User: The target is a putative toxin-antitoxin system toxin component of the PIN family, from Actinomycetota.

Target sequence: MIKVCLDTNVFVSGIISPSGAPYEVLEAWRNREFVLLTSDEIITEVSKVLQYPKIKSAFSLTDEEIEKYVSLLSKYSQRTPGELKIDVIAEDPSDNMFLVCAVEGKADFIISGDNHLLQIGTYQGIQIVTPREFIKQLRP

Starting nanobody, numbered sequentially along the chain: QVQLVESGGGLVQPGRSLRLSCAASGYDIRYLEMAWYRQAPGKQRELVASIYIDGDADYADSVKGRFTISRDNGKNTVYLQMNSLKPEDTAVYYCNVLYTNYWGQGTQVTVSS

The predicted pose of the binder on its target:
């Protein structure tokens, strides 16, 4: 079964949108079509962004709903330790956590909406693709 | 409350250009897939262009090569650059959060000799 790491933008977009490629990526996870890789750092970042007023208020998310998503990510993902030191992305160092997670978890893909990650293309055999590119590969 | 406000429409001659803007408030468009639709008199509203969270875009066949959708997340604004305008492009243009019922009020574009 393929192993996939998602960036924060894909998580948040997939959670708040009722359709589209980020949503379909999360639905594929729910249907057990891939193993989702996360780390504590990634889950914390997703939780933080969901708390932003322009996300939380705009989509009427409650604290309880956000806690439920965090719990689902914690329970139904394969966690990685976050111990590797990777400093490839200088412009936004927080994005290196997705590379750490992907390398530690032996990911096949990183799914990203971030140009800094996408510009890498392939990292240690890990393909970095958009949500739309991933869904096309999953459902040819 | 969440609001989308379109601007930049007007009356222009065929072959000219217009740039539409959609300013969002109450949303952070960085995490949203956004779209422009249009509705001509007597027709159903149709998708013109969409822009995804990675910046990639899709276009209706009738506007491909002439229209460009773009986003500026820092200004929380989506744009539609419309070049080589034709009378068939005459419509009210609406900004939309893709897949949702969140719409702007629309801006009129009229292409006439």
């Amino acid at each position: 079964m393929i192993k996939v790491c998602l960036d924060t933008n894909v998580f948040v977009s997939g959670i708040i949108s009722p359709s589209g490629a980020p949503y379909e990526v999360l639905e594929a996870w729910r249907n057990r079509e891939f193993v989702l890789l996360t780390s504590d750092e990634i889950i914390t970042e997703v939780s933080k962004v969901l708390q932003y007023p322009k996300i939380k208020s705009a989509f009427s998310l409650t604290d309880e709903e956000i806690e439920k998503y965090v719990s689902l990510l914690s329970k139904y993902s394969q966690r990685t330790p976050g111990e590797l030191k990777i400093d490839v992305i200088a412009e936004d160092p927080s994005d290196n956590m997705f590379l750490v997670c992907a390398v530690e978890g032996k990911a096949d893909f990183i799914i990203s909406g971030d140009n800094h990650l996408l510009q890498i293309g392939t990292y240690q055999g890990i393909q970095i693709v958009t949500p739309r590119e991933f869904i096309k590969q999953l459902r040819p | 409350q969440v609001q989308l406000v379109e601007s930049g429409g007007g009356l222009v001659q065929p072959g000219r250009s217009l740039r539409l803007s959609c300013a969002a408030s109450g949303y952070d468009i960085r995490y949203l897939e956004m779209a422009w639709y249009r509705q001509a008199p007597g027709k159903q509203r149709e998708l013109v262009a969409s822009i995804y969270i990675d910046g990639d875009a899709d276009y209706a066949d009738s506007v491909k090569g002439r229209f460009t959708i773009s986003r500026d997340n820092g200004k929380n604004t989506v744009y539609l650059q419309m070049n080589s305008l034709k009378p068939e492009d005459t419509a009210v243009y609406y900004c939309n959060v893709l897949y949702t019922n969140y719409w702007g009020q629309g801006t009129q574009v009229t292409v006439s000799s």

Advisor: All the structures and effects described here come from computer models, and none has been checked by experiment.

User: What happens with asparagine in place of the binder's Asp54?

Advisor: Asp54, in CDR2, rests against the target's Gly113 and Thr130. Predicted binding is greatly reduced, and the mutant has no reliable pose. Asparagine keeps the size but drops the charge, and these contacts do not explain so large a loss.

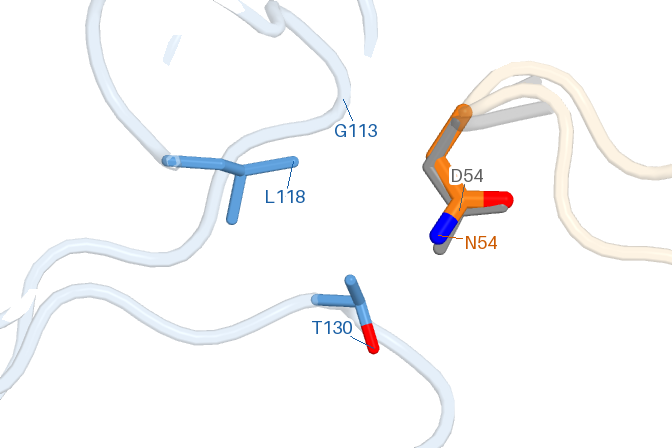
Asparagine in place of Asp54, overlaid on the baseline pose near Gly113, Leu118 and Thr130, with the old side chain gray, the new one orange and target residues blue. In every panel, a dashed line is a polar contact in that particular model; a bond that most other predictions lack is treated as absent in the text.

User: And glutamine in place of Ile53?

Advisor: This CDR2 isoleucine sits against the target's Asn9, Val10, Ser13 and Pro22. The substitution is predicted to be very damaging, leaving no dependable binding mode. A polar amide probably suits this partly hydrophobic patch poorly.

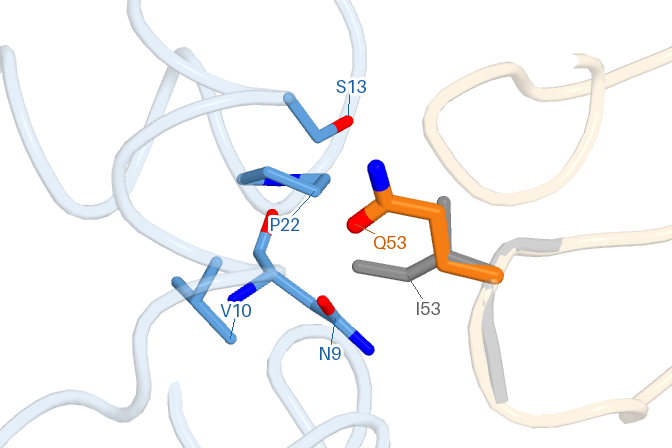
Glutamine in place of Ile53, overlaid on the baseline pose near the target's Asn9, Val10, Ser13 and Pro22.

User: What about histidine in place of the binder's Tyr52?

Advisor: That tyrosine, also in CDR2, lies against the target's Arg132. The mutant is far less likely to bind, by the model, and cannot be placed with confidence. Tyrosine's electron-rich ring is a good partner for arginine, and the smaller imidazole may be a poor replacement.

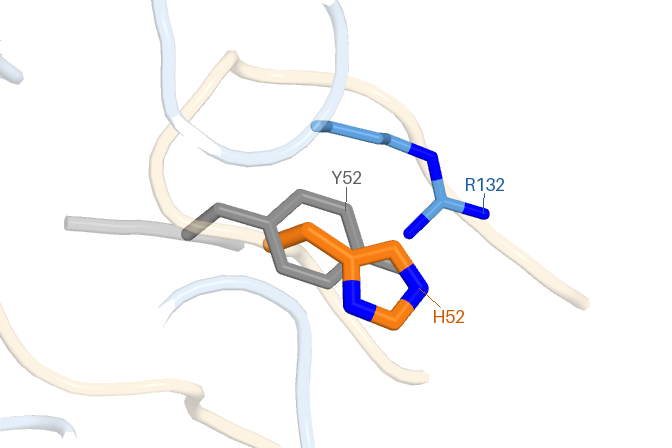
Histidine in place of the binder's Tyr52, with the target's Arg132.

User: Suppose CDR1 has asparagine in place of Asp28 and phenylalanine in place of Tyr31.

Advisor: Asp28 touches the target's Lys54. Tyr31 nestles among the target's Asn9, Val12, Val49 and Ile55, with a backbone hydrogen bond to Ser13. The pair is predicted to impair binding, and no clear pose emerges. Losing the charge beside the lysine or the tyrosine's hydroxyl could be responsible.

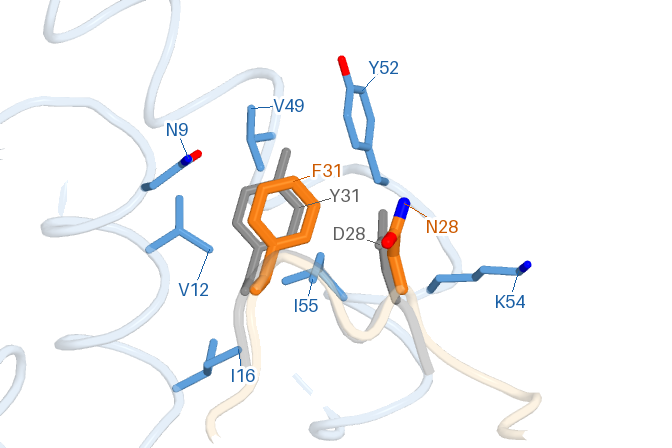
Phenylalanine in place of Tyr31 and asparagine in place of Asp28, overlaid on the baseline pose near the target's Asn9, Val12, Ile16, Val49, Tyr52, Lys54 and Ile55.

User: How about phenylalanine in place of both Leu32 and Tyr52 of the binder?

Advisor: Leu32, in CDR1, meets the target's hydrophobic Ile16 and Phe59, while Tyr52 meets its Arg132. Predicted binding is sharply reduced, with no trustworthy pose. The larger residue at 32 may crowd its site, or the hydroxyl at 52 may matter; this mutant cannot separate the two.

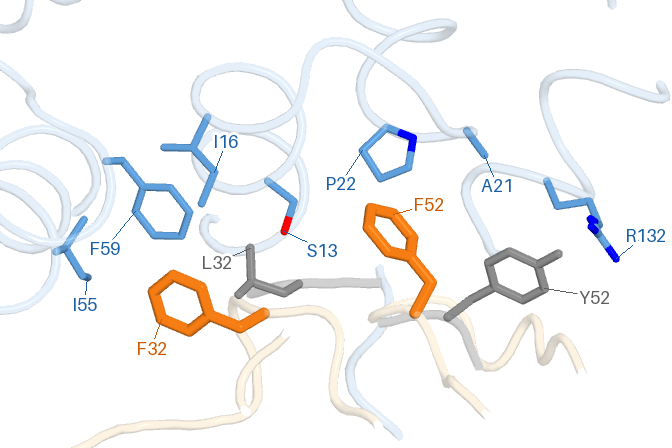
Phenylalanine in place of the binder's Leu32 and Tyr52, with the target's Ser13, Ile16, Ala21, Pro22, Ile55, Phe59 and Arg132.

User: And leucine in place of both Ile53 and Tyr102?

Advisor: Ile53 contacts the target's Asn9, Val10, Ser13 and Pro22, whereas Tyr102, in CDR3, only grazes its Ala58 and Phe59. Predicted binding is improved, and this mutant becomes the baseline. Leu53 rests on Val10 and Ser13, and Leu102 just brushes Phe59. Leucine's branching may fit better at 53, but neither substitution can take sole credit.

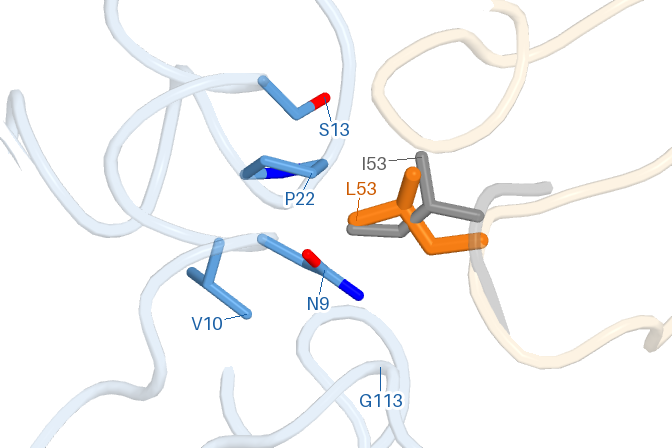
Leucine in place of Ile53, with the target's Asn9, Val10, Ser13, Pro22 and Gly113.

User: On this baseline, what does asparagine in place of Asp54 do?

Advisor: Asp54 still touches the target's Gly113 and Thr130. Here the substitution is predicted to be advantageous, and it is carried forward. Asn54 keeps Gly113, trades Thr130 for Leu118 and gains a backbone hydrogen bond with the target's Asn115. Given the earlier result, one or both new leucines probably let the loop settle where a neutral amide is useful.

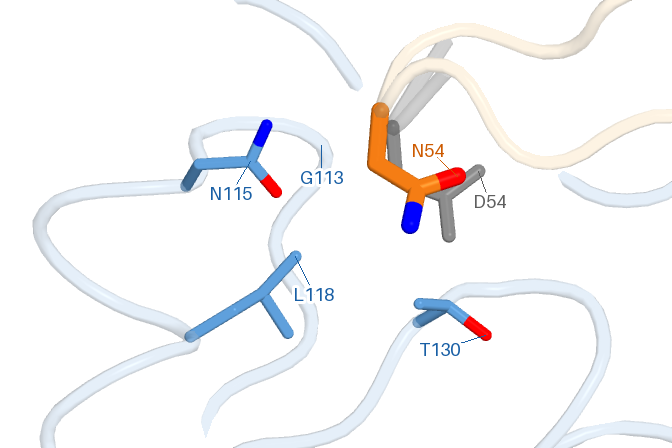
Asparagine in place of Asp54, with the target's Gly113, Asn115, Leu118 and Thr130.

User: What if isoleucine goes back in place of Leu53?

Advisor: Leu53 now leans mainly on the target's Ser13. The reversal is predicted to impair binding severely, and the pose becomes uncertain. Ile53 with Asn54 has now fared badly with either residue at 102, suggesting that Asn54 depends on Leu53. Isoleucine branches closer to the backbone and may constrain the loop differently.

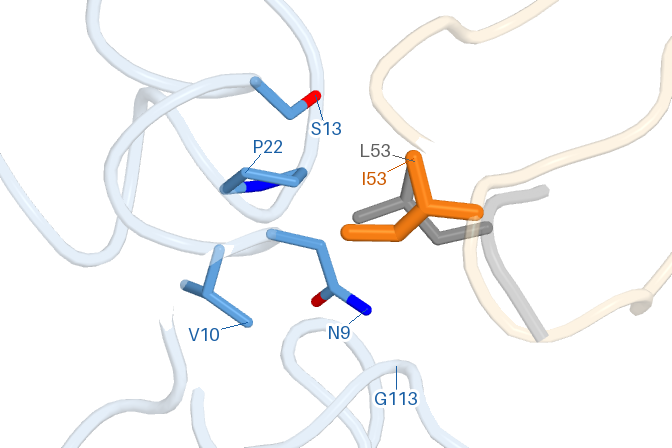
Isoleucine in place of Leu53, with the target's Asn9, Val10, Ser13, Pro22 and Gly113.

User: And tyrosine in place of Asn54?

Advisor: Asn54 sits against the target's Gly113 and Leu118, with the backbone hydrogen bond to Asn115. By the model, this mutant is much less likely to bind and has no settled position. The ring is probably too bulky for a site where only short side chains have fitted.

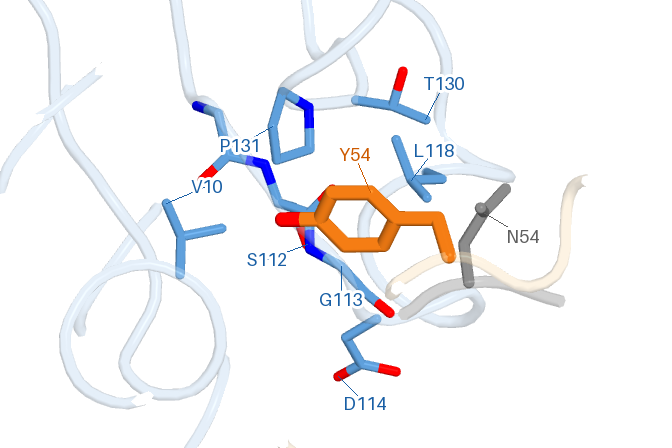
Tyrosine in place of Asn54, overlaid on the baseline pose near the target's Val10, Ile111, Ser112, Gly113, Asp114, Leu118, Thr130 and Pro131.

User: What about serine in place of Arg30, together with isoleucine in place of Leu53?

Advisor: Arg30, in CDR1, hardly reaches the target's Asn9, and Leu53 contacts its Ser13. The combination is predicted to be highly damaging, with no convincing pose. Ile53 alone did likewise, so Ser30 offers no rescue, and its own effect is unknown.

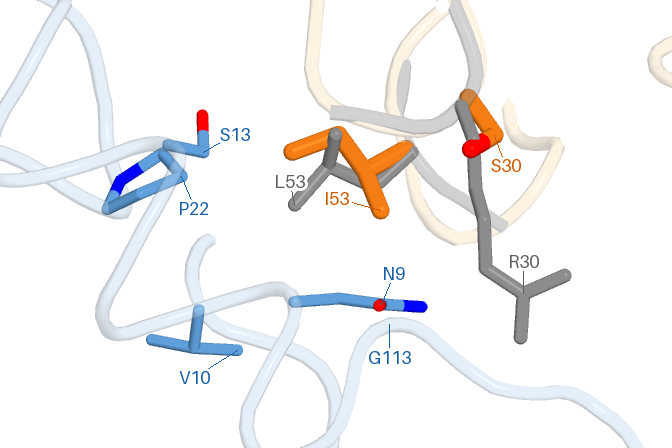
Isoleucine in place of Leu53 and serine in place of Arg30, overlaid on the baseline pose near the target's Asn9, Val10, Ser13, Pro22 and Gly113.

User: How does tyrosine in place of Asp58 fare?

Advisor: Asp58, in CDR2, forms a salt bridge with the target's Arg132. Predicted binding is greatly reduced, and no reliable complex emerges. Tyrosine cannot supply the negative charge, which is the likely reason.

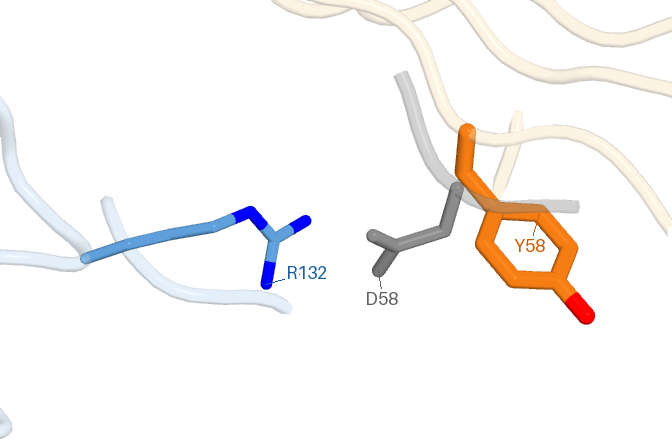
Tyrosine in place of Asp58, with the target's Arg132.

User: And leucine in place of Asp28, with isoleucine in place of Leu102?

Advisor: Asp28 now touches the target's Tyr52 and Lys54, while Leu102 skims its Phe59. The mutant is less likely to bind, by the model. Leu28 moves onto the target's Ile55, and Ile102 makes no lasting contact. The binder's Val2 gains Phe59, but its Tyr27 loses Ala58 and Phe59, and its Leu32 loses Ile16. Either substitution could have shifted CDR1 away from this hydrophobic packing.

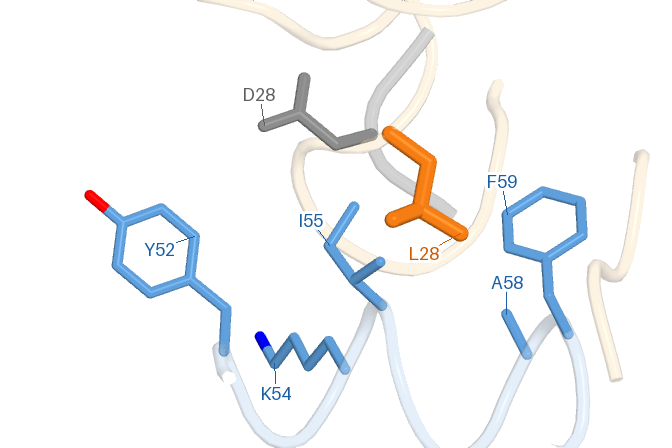
Leucine in place of Asp28, with the target's Tyr52, Lys54, Ile55, Ala58 and Phe59.

User: What does asparagine in place of the binder's Tyr52 do?

Advisor: The tyrosine still lies against the target's Arg132. This substitution is predicted to impair binding heavily, leaving the pose unresolved. As with histidine, a smaller polar group probably cannot replace the broad ring against the arginine.

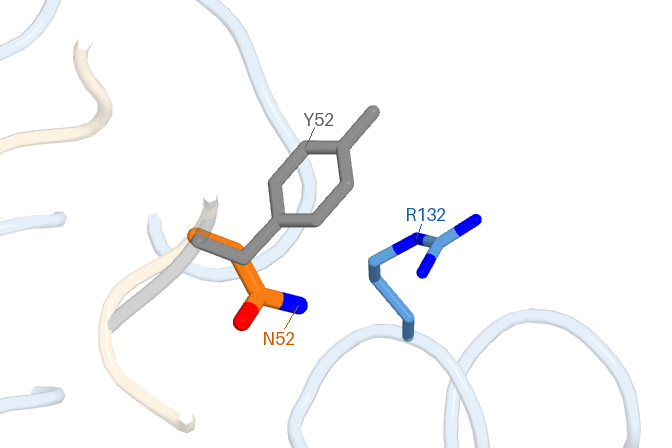
Asparagine in place of the binder's Tyr52, overlaid on the baseline pose near the target's Arg132.

User: Suppose the binder has valine in place of Asp28 and aspartate in place of Tyr52.

Advisor: Asp28 touches the target's own Tyr52 and its Lys54, and the binder's Tyr52 touches Arg132. Predicted binding is strongly reduced, with no dependable pose. Aspartate could in principle pair with arginine, but losing the ring may cost more. Val28 may contribute too, by removing the charge near the lysine.

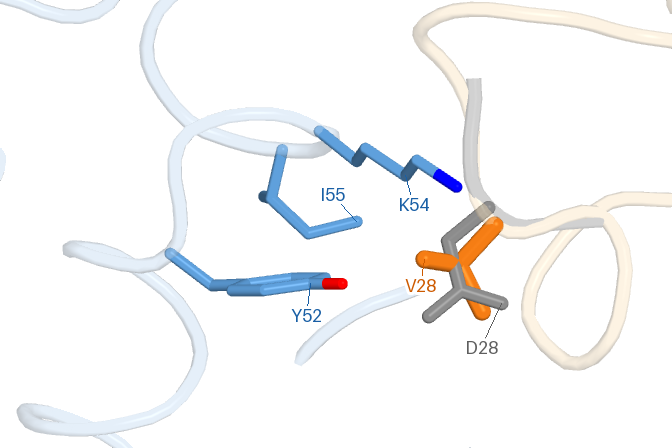
Valine in place of Asp28, overlaid on the baseline pose near the target's Tyr52, Lys54 and Ile55.

User: What about serine in place of Asp56?

Advisor: Asp56, in CDR2, has only glancing contact with the target's Thr130 and Arg132. The substitution is predicted to be very damaging, and the model cannot settle on a pose. Such light contact does not explain it. Asp56 formed a salt bridge with Arg132 in the starting design, so its charge may still matter, or it may support the loop's shape.

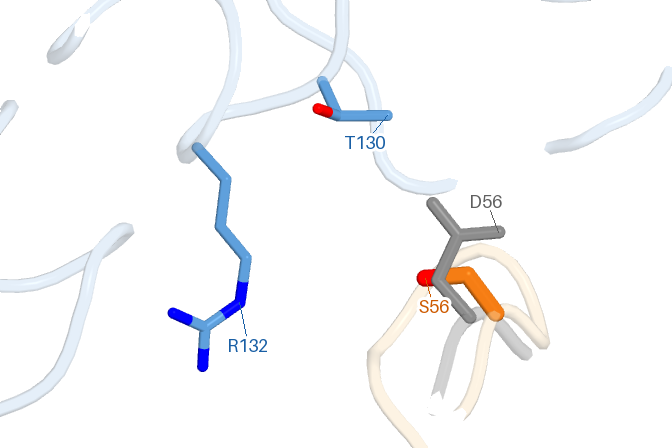
Serine in place of Asp56, with the target's Thr130 and Arg132.

User: And serine in place of Gly26?

Advisor: Gly26, in CDR1, lightly brushes the target's Lys54 and Ala58. This is predicted to improve binding, and the mutant becomes the baseline. Ser26 touches them just as lightly, but the binder's framework Ser25 gains a backbone hydrogen bond with Lys54, and Leu102 settles onto the target's Phe59. The binder's Val2 loses Ala58, and its Asp28 loses Lys54. The benefit seems indirect, perhaps because serine restricts a backbone that glycine leaves flexible.

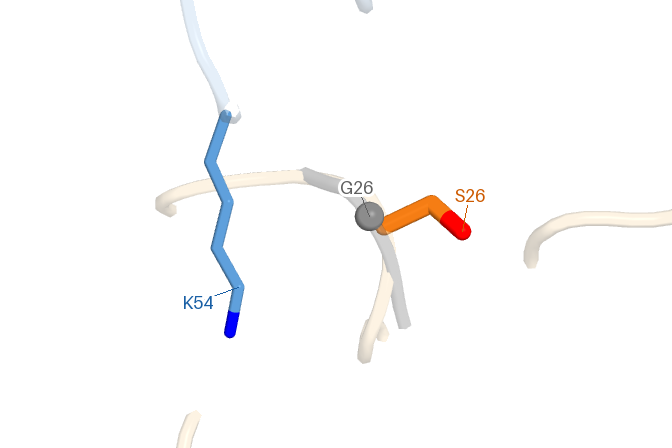
Serine in place of Gly26, with the target's Lys54.

User: How about asparagine in place of Tyr31?

Advisor: Tyr31 lies among the target's Asn9, Val12, Val49 and Ile55, with its backbone hydrogen bond to Ser13. The model finds this mutant far less likely to bind and gives it no credible pose. A short, polar side chain probably leaves this largely hydrophobic site unfilled.

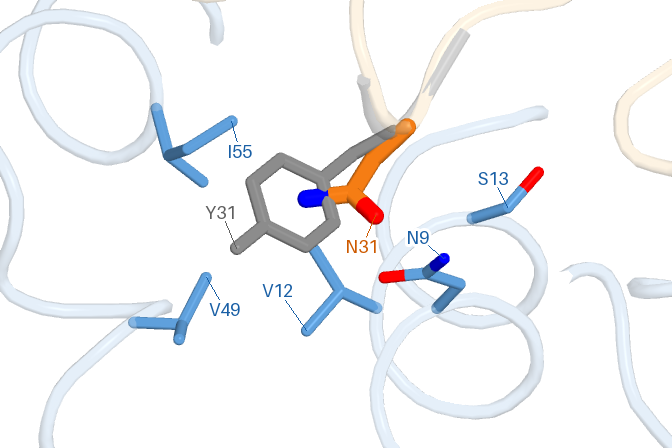
Asparagine in place of Tyr31, overlaid on the baseline pose near the target's Asn9, Val12, Ser13, Val49 and Ile55.

User: And phenylalanine in place of Leu53?

Advisor: Leu53 rests on the target's Val10 and Ser13. Predicted binding is greatly reduced, without a reliable pose. Alongside the glutamine and isoleucine results, this suggests that the site selects for shape as well as hydrophobicity, and that a ring is too large.

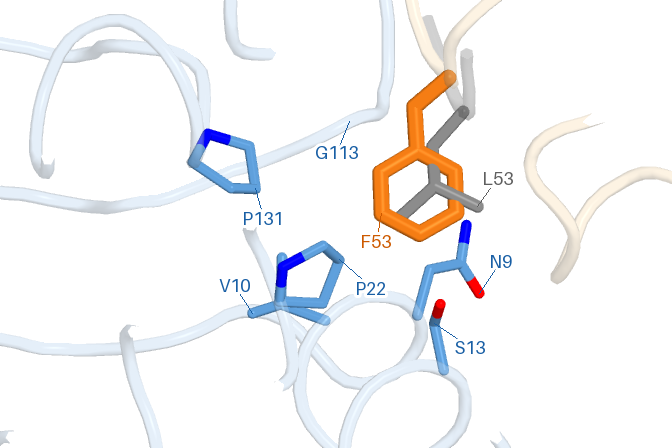
Phenylalanine in place of Leu53, with the target's Asn9, Val10, Ser13, Pro22, Gly113 and Pro131.

User: Which design is best overall?

Advisor: It is the one with serine in place of Gly26, leucine in place of Ile53 and Tyr102, and asparagine in place of Asp54. Its predicted binding is much improved over the start, and its interface is modelled with confidence.

Final sequence: QVQLVESGGGLVQPGRSLRLSCAASSYDIRYLEMAWYRQAPGKQRELVASIYLNGDADYADSVKGRFTISRDNGKNTVYLQMNSLKPEDTAVYYCNVLYTNLWGQGTQVTVSS

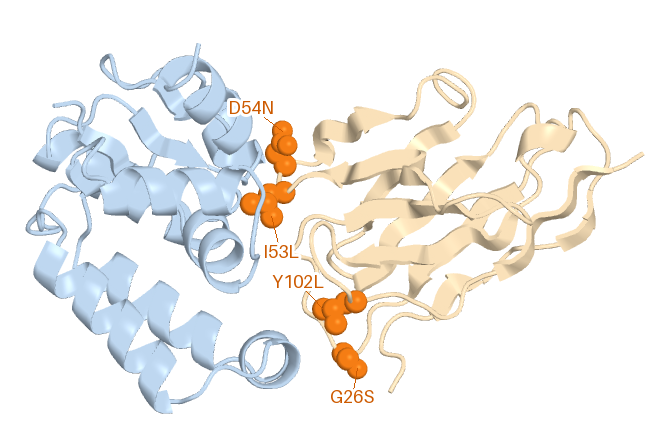
The whole final complex, with the target pale blue, the binder pale orange and the side chains that differ from the start shown as orange spheres.

User: What does this target want from a binder?

Advisor: On the target's helices, the predictions favor hydrophobic packing: Tyr31 against Val12, Val49 and Ile55, Leu32 against Ile16 and Phe59, and Tyr27 and Leu102 against Phe59. Serine is favored at binder position 26, apparently helping Ser25 hydrogen bond with the target's Lys54. The binder's Glu33 also contacts Pro22, and its Tyr99 covers Pro18 to Gly20, though neither was varied.

In CDR2, the predictions favor tyrosine at 52 and aspartates at 56 and 58, around the target's Arg132. They also favor Leu53, against the target's Val10 and Ser13, together with Asn54, which makes backbone hydrogen bonds with the target's Gly113 and Asn115.

They argue against rings at binder positions 53 and 54, glutamine at 53, Ile53 beside Asn54, smaller polar residues at 31 or 52, and removing the charge at 56 or 58. Keeping Asp28 looks prudent, though it was only replaced alongside other substitutions.